Scientist: The target is a bacterial VapC-family toxin from a type II toxin-antitoxin system.

Target sequence: MLDTHVWFWYLVGSDRLPPGLRDAIDDALGELWLSPISVWELCMLDERGRVRLEPDRRSWVEEALGRLPLEEASLNREVALVSSEVELAQRDPADRFLAATALVFGLTLLTVDERLTNAPGIPTRSS

Starting nanobody, numbered straight along the chain: QVQLVESGGGLVQPGRSLRLSCAASGYISSDALMAWYRQAPGKQRELVASILGDRLRYYADSVKGRFTISRDNGKNTVYLQMNSLKPEDTAVYYCNVDRGRYWGQGTQVTVSS

The two are predicted to dock like this:
Amino acid sequence: MLDTHVWFWYLVGSDRLPPGLRDAIDDALGELWLSPISVWELCMLDERGRVRLEPDRRSWVEEALGRLPLEEASLNREVALVSSEVELAQRDPADRFLAATALVFGLTLLTVDERLTNAPGIPTRSS
Amino acid sequence: QVQLVESGGGLVQPGRSLRLSCAASGYISSDALMAWYRQAPGKQRELVASILGDRLRYYADSVKGRFTISRDNGKNTVYLQMNSLKPEDTAVYYCNVDRGRYWGQGTQVTVSS
Repeated sequence: MLDTHVWFWYLVGSDRLPPGLRDAIDDALGELWLSPISVWELCMLDERGRVRLEPDRRSWVEEALGRLPLEEASLNREVALVSSEVELAQRDPADRFLAATALVFGLTLLTVDERLTNAPGIPTRSS
Repeated sequence: QVQLVESGGGLVQPGRSLRLSCAASGYISSDALMAWYRQAPGKQRELVASILGDRLRYYADSVKGRFTISRDNGKNTVYLQMNSLKPEDTAVYYCNVDRGRYWGQGTQVTVSS
């Protein structure tokens, strides 16, 4: 499962994405997952002017999802319940939902966020 | 096996334009990610612009509204149109294909009065 920044960095070709994670994504094509929370989070970054998506955020996201096949890790009731139980250093709702989604779906979360990689019981890969 | 050759760099005055080209030898998928990076002296290399397929574009904040990335799949070429150049745009510009798999040798862009 990709976190929001790993997904975005891979799509735009940012070298902020560690080569180990890039290679992991390339090797796992057809087995990758994405939460709807990451789609929402990218849309919020665009709305706040922190990223620029051309021609527009909807077109960009729709075509990006068509070009990198991802299974949807659905935002369901169990994810919502588990999100209230995860132990994270910060109260970022997106991070809580991503962590909970990885746990509920039995997925490894690809992330470079130390708050997630240091969180107890959350399966992560950072390289 | 892909080789990339950048061209179009040079010395220009602030406010002027340059167009960079990167020609690829060998096959590049029309769905491949193509990008321009730059590295100024003493700084880390930064992503300037990227294009996925023929229309998904990304621009760094420092260049948005001034730079335009495009590709011509028939010529196996990616372009960077650089308008309203500033001294802070001075760098070596590198073409990149396939998320760091293939790099060009770079072309120098210098913006000074």

Structures and outcomes alike here are computed, not measured.

Scientist: Taking the starting design as the current lead, what does L56T + R99K do? L56 is in CDR2 and R99 in CDR3.

Colleague: The mutant is computed to be unfavorable, so the lead stays. The binder's L56 packs on the target's W60, E63 and A64, and T56 loses A64. R99 packs on the target's Y10, its side chain hydrogen-bonds to Y10's backbone, and its own backbone bonds to R22. K99 keeps only the packing. The lost hydrogen bonds probably cost something, but the pair doesn't show which mutation matters more.

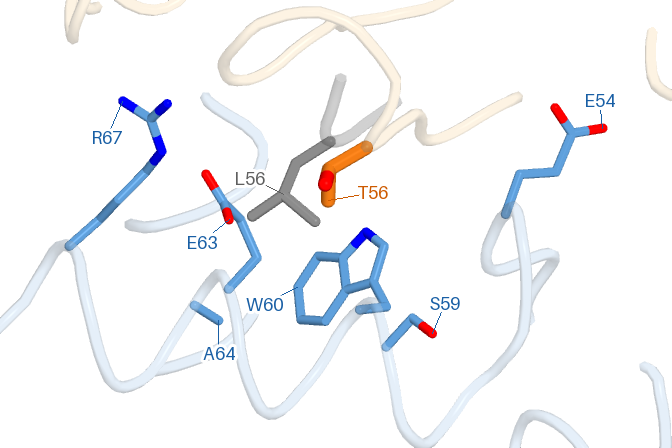
Close-up of L56T near target residues W60, E63 and A64, with the old side chain gray, the new one orange and the target blue. The close-ups each come from a single predicted structure, whose polar contacts are dashed; the description keeps to bonds found in a majority of the models.

Scientist: And L56Y + Y58F, both in CDR2?

Colleague: That one is computed to be favorable, and it becomes the current lead, carrying Y56 and F58. Y56 still packs on the target's W60 and E63, but trades A64 for P55 and S59. F58 keeps Y58's contacts with F8 and V12 and adds V51 and L53. I'd infer that dropping the tyrosine's hydroxyl suits this nonpolar patch, though the two mutations aren't separated.

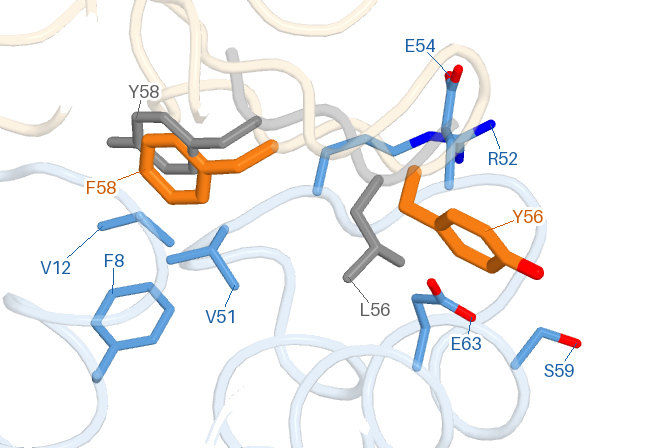
Close-up of L56Y and Y58F near target residues F8, V12, V51 and E63.

Scientist: Suppose position 56 goes back to leucine and CDR3 changes too: Y56L + G100Q.

Colleague: Strongly favorable, as computed. The new lead carries L56, F58 and Q100. L56 gives up the target's P55 and S59 and regains A64, while keeping W60 and E63. G100 had no steady contact. Q100's side chain hydrogen-bonds to G13's backbone and packs on D15. A polar side chain that can make that bond is a likely part of the gain, but its share is unknown.

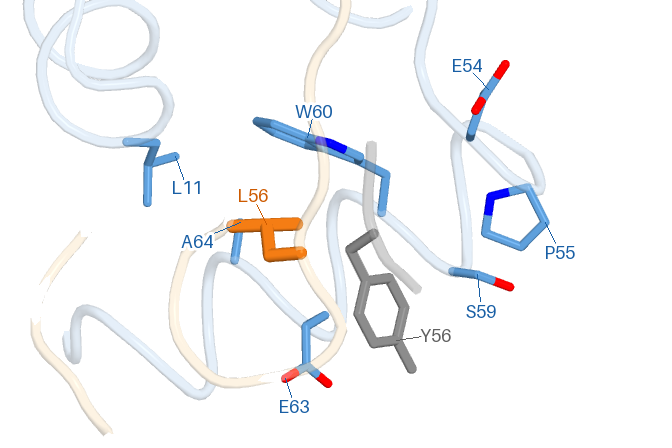
Close-up of Y56L near target residues P55, S59, W60, E63 and A64.

Scientist: What about L52E in CDR2 with R99A in CDR3, so L52E + R99A?

Colleague: This mutant is computed to be strongly unfavorable, and the lead is unchanged. In the lead, L52 packs on the target's R67, while R99 packs on Y10 and R22 and hydrogen-bonds to both. The mutant has no reliable predicted placement, so its new contacts can't be read. Alanine is probably too short to replace what the arginine does. Why an acid near R67 wouldn't help is unexplained.

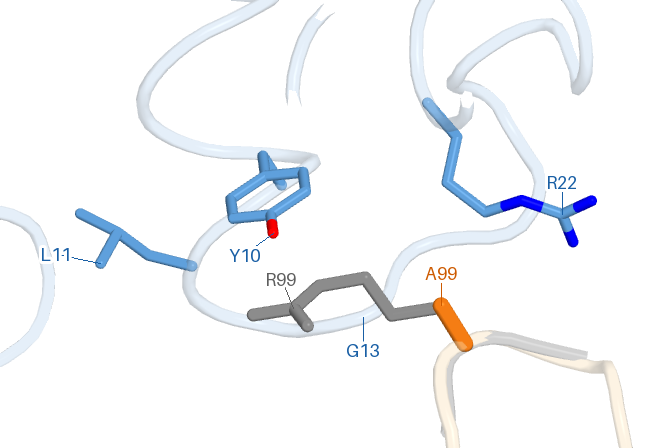
R99A laid onto the earlier design's pose, near target residues Y10 and R22.

Scientist: L33W + L56I swaps one leucine in CDR1 and one in CDR2. How does it fare?

Colleague: It is computed to be strongly unfavorable, so neither mutation is kept. L33 packs on the target's V12 and G13, and L56 on W60, E63 and A64. The modelled complex isn't dependable enough to show what replaces them. Tryptophan's bulk may crowd the spot by V12 and G13. Isoleucine is so similar to leucine that the contacts don't reveal its share.

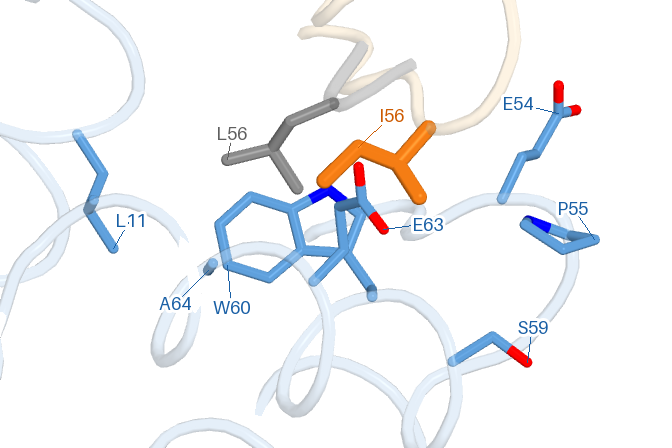
Close-up of L56I near target residues W60, E63 and A64.

Scientist: Are gentler swaps at the same two positions any different, as in L33M + L56V?

Colleague: No, the computed result is again strongly unfavorable, and the lead stands. Here the contacts can be read. M33 still packs on the target's V12 but loses G13, and V56 holds W60 and E63 but loses A64. Valine is shorter than leucine, which may explain the lost A64 contact. Small losses like these don't fully account for so large a drop.

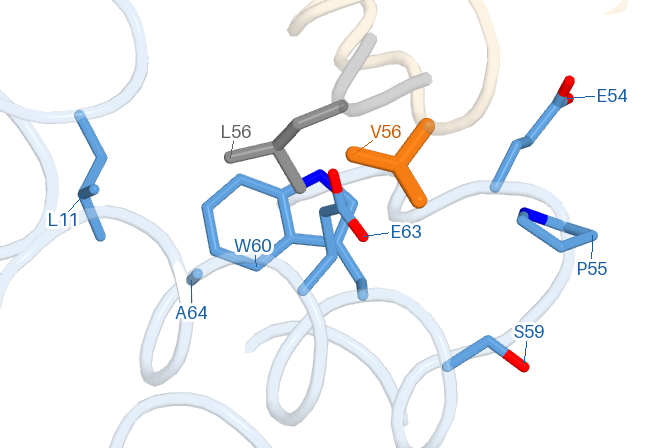
Close-up of L56V near target residues W60, E63 and A64.

Scientist: Try F58I in CDR2 with R101L in CDR3: F58I + R101L.

Colleague: The mutant is strongly unfavorable by computation, and the lead is kept. F58 packs on the target's F8 and V12. R101 forms salt bridges with D23 and D26 and packs on R22, despite the like charge there. No trustworthy pose emerges for the mutant. Leucine has no charge to offer the two aspartates, a plausible reason for much of the loss.

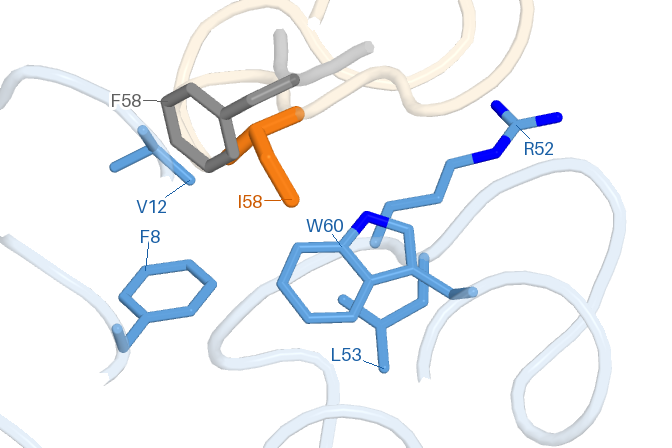
Close-up of F58I near target residues F8 and V12.

Scientist: Next is L33E + Q100L, which puts an acid in CDR1 and a nonpolar side chain in CDR3.

Colleague: Computed to be strongly unfavorable, it leaves the lead as it was. L33 packs on the target's V12 and G13. Q100's side chain bonds to G13's backbone and packs on D15. The prediction can't place the mutant with confidence. Both swaps seem to have the wrong polarity: a charge beside V12, and a leucine that can't hydrogen-bond to G13.

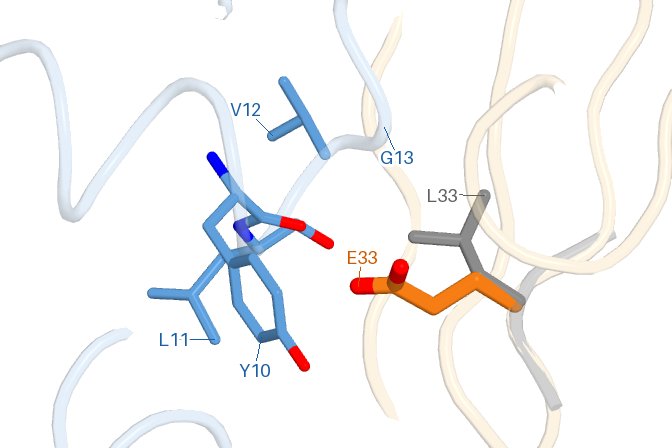
L33E laid onto the earlier design's pose, near target residues V12 and G13.

Scientist: And G53H + Y59R, both in CDR2?

Colleague: Another strongly unfavorable result, as computed, so G53 and Y59 remain. G53 only grazes the target's R67, and Y59 packs on E54. The mutant's position is too uncertain to read. An arginine near E54 might look attractive on charge, so the contacts don't explain this outcome.

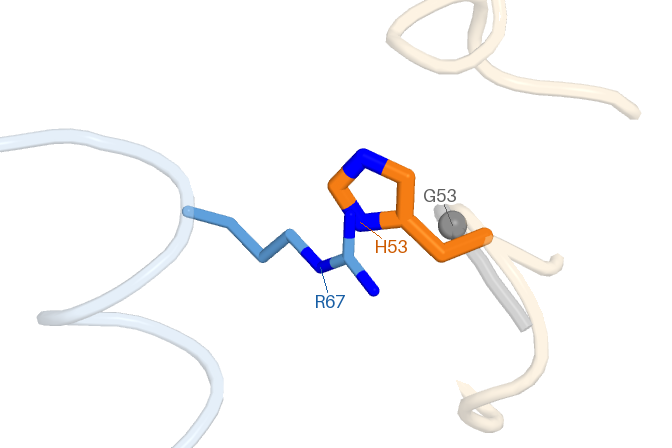
G53H laid onto the earlier design's pose, near target residue R67.

Scientist: What does L52D + L56Y do, again within CDR2?

Colleague: It is computed to be strongly unfavorable, and the lead doesn't change. L52 packs on the target's R67, and L56 on W60, E63 and A64. The model gives no firm pose for the replacements. Y56 was part of a favorable mutant earlier, and an acid could in principle pair with R67, so the known contacts leave the size of this loss unexplained.

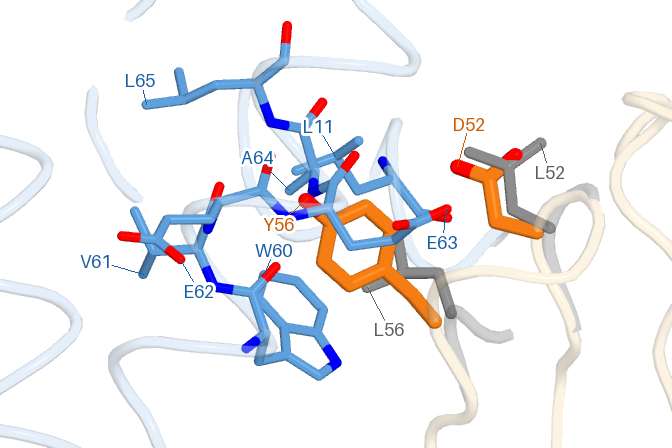
L56Y and L52D laid onto the earlier design's pose, near target residues W60, E63 and A64.

Scientist: Now two serines, D31S in CDR1 and G53S in CDR2: D31S + G53S.

Colleague: Strongly unfavorable, according to the computation, and neither serine is carried forward. D31 forms a salt bridge with the target's R67, which G53 just touches. The mutant's predicted pose is unreliable. Serine carries no charge, so it can't replace that salt bridge, and this is the likelier source of the loss.

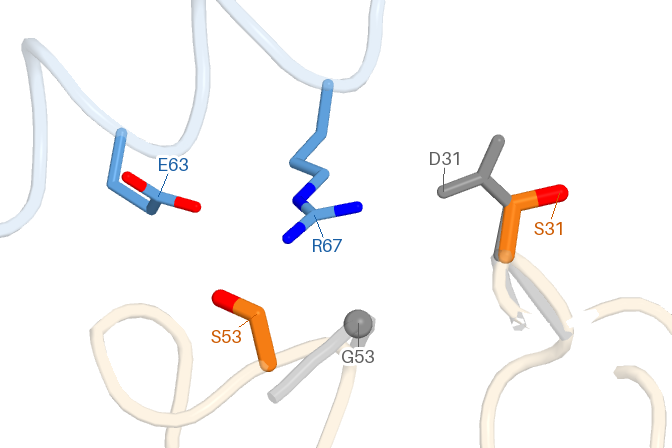
G53S and D31S laid onto the earlier design's pose, near target residues E63 and R67.

Scientist: How about F58V + R101Q, in CDR2 and CDR3?

Colleague: The mutant is computed to be strongly unfavorable, so F58 and R101 stay. F58 packs on the target's F8 and V12, and R101 pairs with D23 and D26. Once more the predicted placement is too unsure to show new contacts. Glutamine is polar but neutral, so it can't form those salt bridges. Valine's part can't be separated.

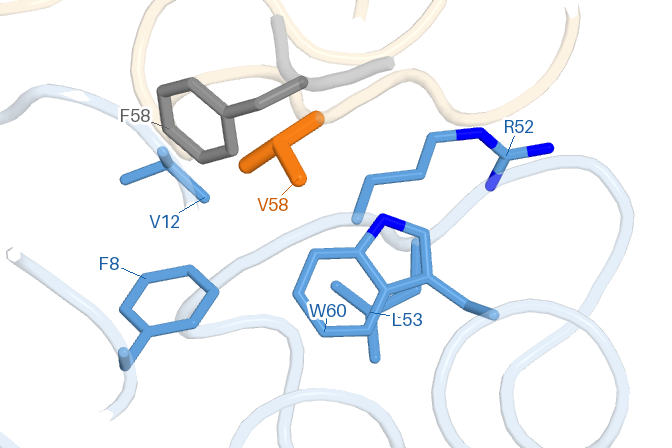
Close-up of F58V near target residues F8 and V12.

Scientist: F58E + R99T makes position 58 acidic and shortens position 99. What happens?

Colleague: The computation makes it strongly unfavorable, and the lead holds. F58 sits against the target's F8 and V12, while R99 packs on Y10 and R22 and hydrogen-bonds to both. The mutant has no settled pose. A negative charge is a poor match for nonpolar F8 and V12, which probably contributes.

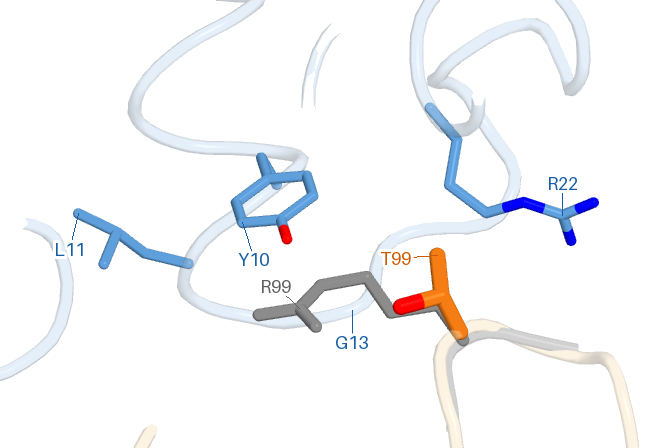
R99T laid onto the earlier design's pose, near target residues Y10 and R22.

Scientist: What if both positions take aromatic side chains, R57W in CDR2 and R99F in CDR3, so R57W + R99F?

Colleague: This is computed to be strongly unfavorable, and both arginines are retained. R57 hydrogen-bonds to the target's W60 through its own backbone, not its side chain. R99 uses its side chain to bond to Y10's backbone. The mutant can't be placed reliably. Phenylalanine's side chain can't make that hydrogen bond, a likely cost. Nothing in the contacts shows what W57 does.

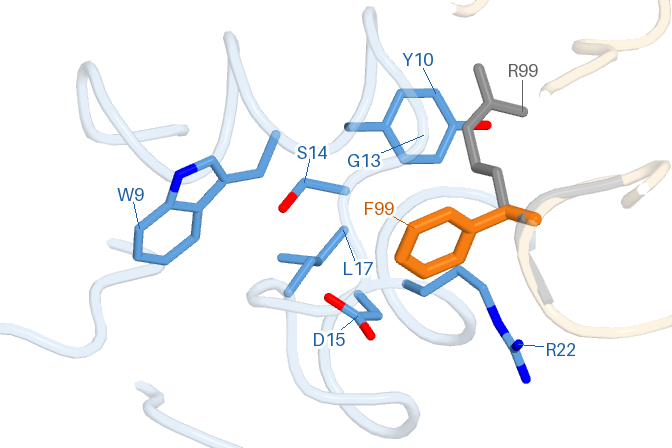
R99F laid onto the earlier design's pose, near target residues Y10 and R22.

Scientist: L33F + L56Y also adds two rings, one in CDR1 and one in CDR2. Where does it land?

Colleague: It lands as strongly unfavorable in the computation, so the leucines stay. F33 keeps L33's packing on the target's V12 and G13. Y56 exchanges A64 for P55 and S59 while holding W60 and E63. With so much contact preserved, the drop isn't well explained. The larger rings may fit less comfortably than leucine, but that is only a guess.

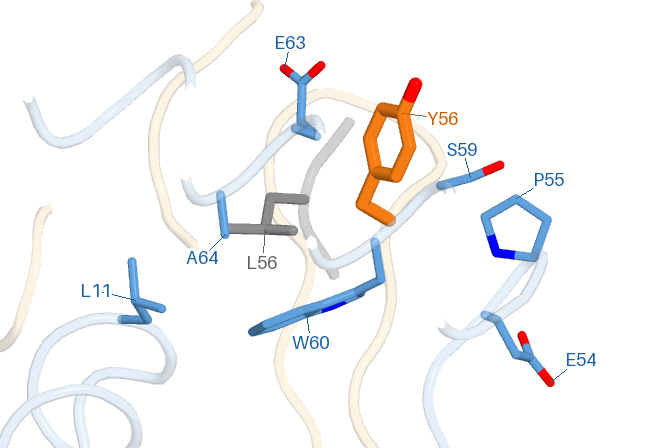
Close-up of L56Y near target residues P55, S59, W60, E63 and A64.

Scientist: And L52F + R57K, both in CDR2?

Colleague: Computed to be favorable, this mutant becomes the current lead, adding F52 and K57 to L56, F58 and Q100. F52 keeps L52's packing on the target's R67 and adds L11. K57 keeps the backbone hydrogen bond to W60. A larger nonpolar side chain probably suits L11, though the gain can't be assigned to F52 alone.

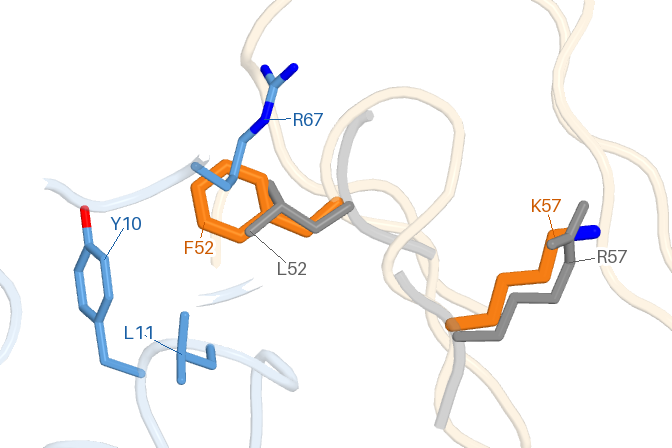
Close-up of L52F and R57K near target residues Y10, L11 and R67.

Scientist: From that lead, what about two tyrosines, K57Y + R99Y?

Colleague: The pair is computed to be strongly unfavorable, and K57 and R99 are kept. K57's backbone bonds to the target's W60. R99's side chain hydrogen-bonds to Y10, including its backbone, and R99 also packs on Y10 and R22. The mutant's pose isn't dependable. Tyrosine is polar, but probably can't match the arginine's set of hydrogen bonds.

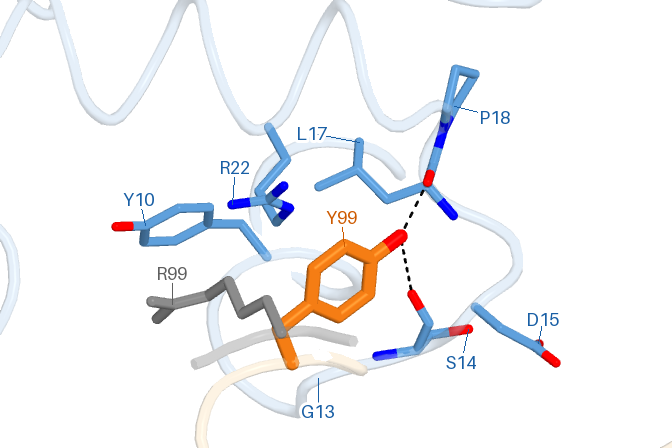
Close-up of R99Y near target residues Y10 and R22.

Scientist: F52Y + R101Q adds a hydroxyl in CDR2 and removes a charge in CDR3. What does that give?

Colleague: A strongly unfavorable mutant, as computed, so the lead remains. Y52 still packs on the target's L11 and R67, and its side chain gains a hydrogen bond to L11's backbone. Q101 has no steady contact, whereas R101 packed on R22 and formed salt bridges with D23 and D26. The missing charge is the more likely culprit, though the pair leaves this open.

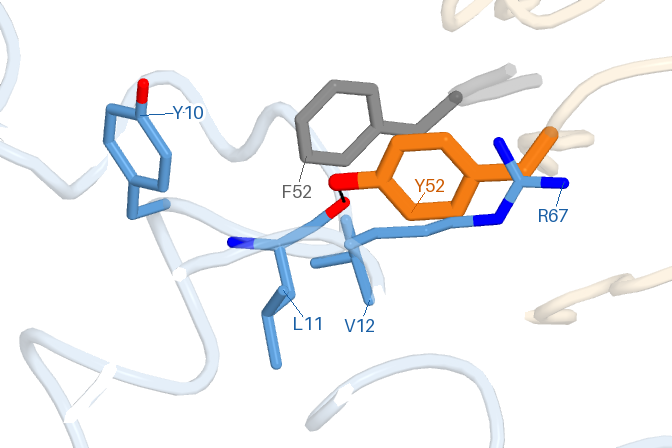
Close-up of F52Y near target residues L11 and R67.

Scientist: What about L56P + F58L in CDR2?

Colleague: It is computed to be strongly unfavorable, and neither mutation is adopted. L56 packs on the target's L11, W60, E63 and A64, and F58 on F8 and V12. No confident placement is available for the mutant. Proline restricts the backbone, which may disturb this loop. Leucine is smaller than phenylalanine and lacks its ring, so either change could contribute.

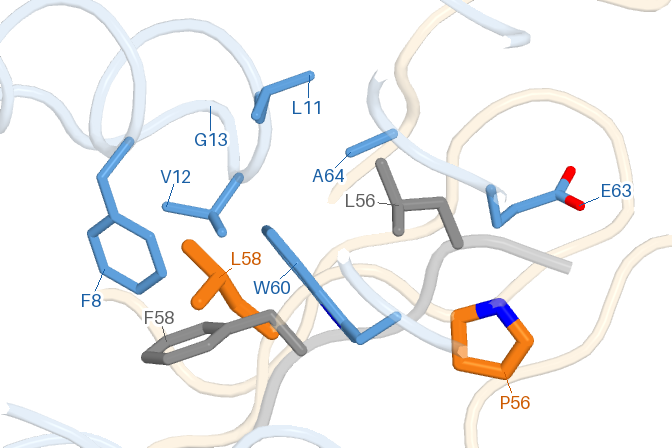
L56P and F58L laid onto the earlier design's pose, near target residues F8, V12, W60, E63 and A64.

Scientist: Which design is best overall?

Colleague: The lead that gained L52F + R57K. It differs from the start by L52F, R57K, Y58F and G100Q, and is computed to be strongly favorable against it.

Final nanobody sequence: QVQLVESGGGLVQPGRSLRLSCAASGYISSDALMAWYRQAPGKQRELVASIFGDRLKFYADSVKGRFTISRDNGKNTVYLQMNSLKPEDTAVYYCNVDRQRYWGQGTQVTVSS

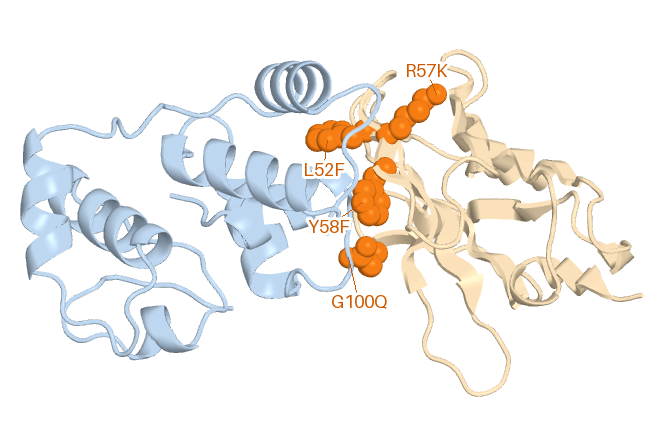
The whole final complex, target pale blue and binder pale orange, with the side chains that differ from the start as orange spheres.

Scientist: So what does this target want from a binder?

Colleague: The predictions favor a nonpolar center flanked by charged and hydrogen-bonding side chains. Leucine is favored at 33, against the target's V12 and G13, and at 56, against L11, W60, E63 and A64. Larger, smaller or charged replacements at 33 and 56 mostly appear in unfavorable mutants, though Y56 was once part of a favorable one. Phenylalanine is favored at 58, facing F8 and V12, and at 52, where it reaches L11 and R67. Acids at 52 did poorly, while Y52 remains unresolved.

In CDR3, keep R99 for Y10 and R22, and R101 for D23 and D26. No replacement tried at either position was favorable, not even lysine at 99. Q100 is favored for its bond to G13's backbone. In CDR1, D31 is worth keeping for R67. At 57 the backbone makes the contact, and lysine is accepted, while the bulky aromatics came only in unfavorable mutants.

Avoid acids against the nonpolar patch, and avoid removing the CDR3 arginines. Because the mutations came in pairs, each of these single-position lessons is a leaning, not a proof.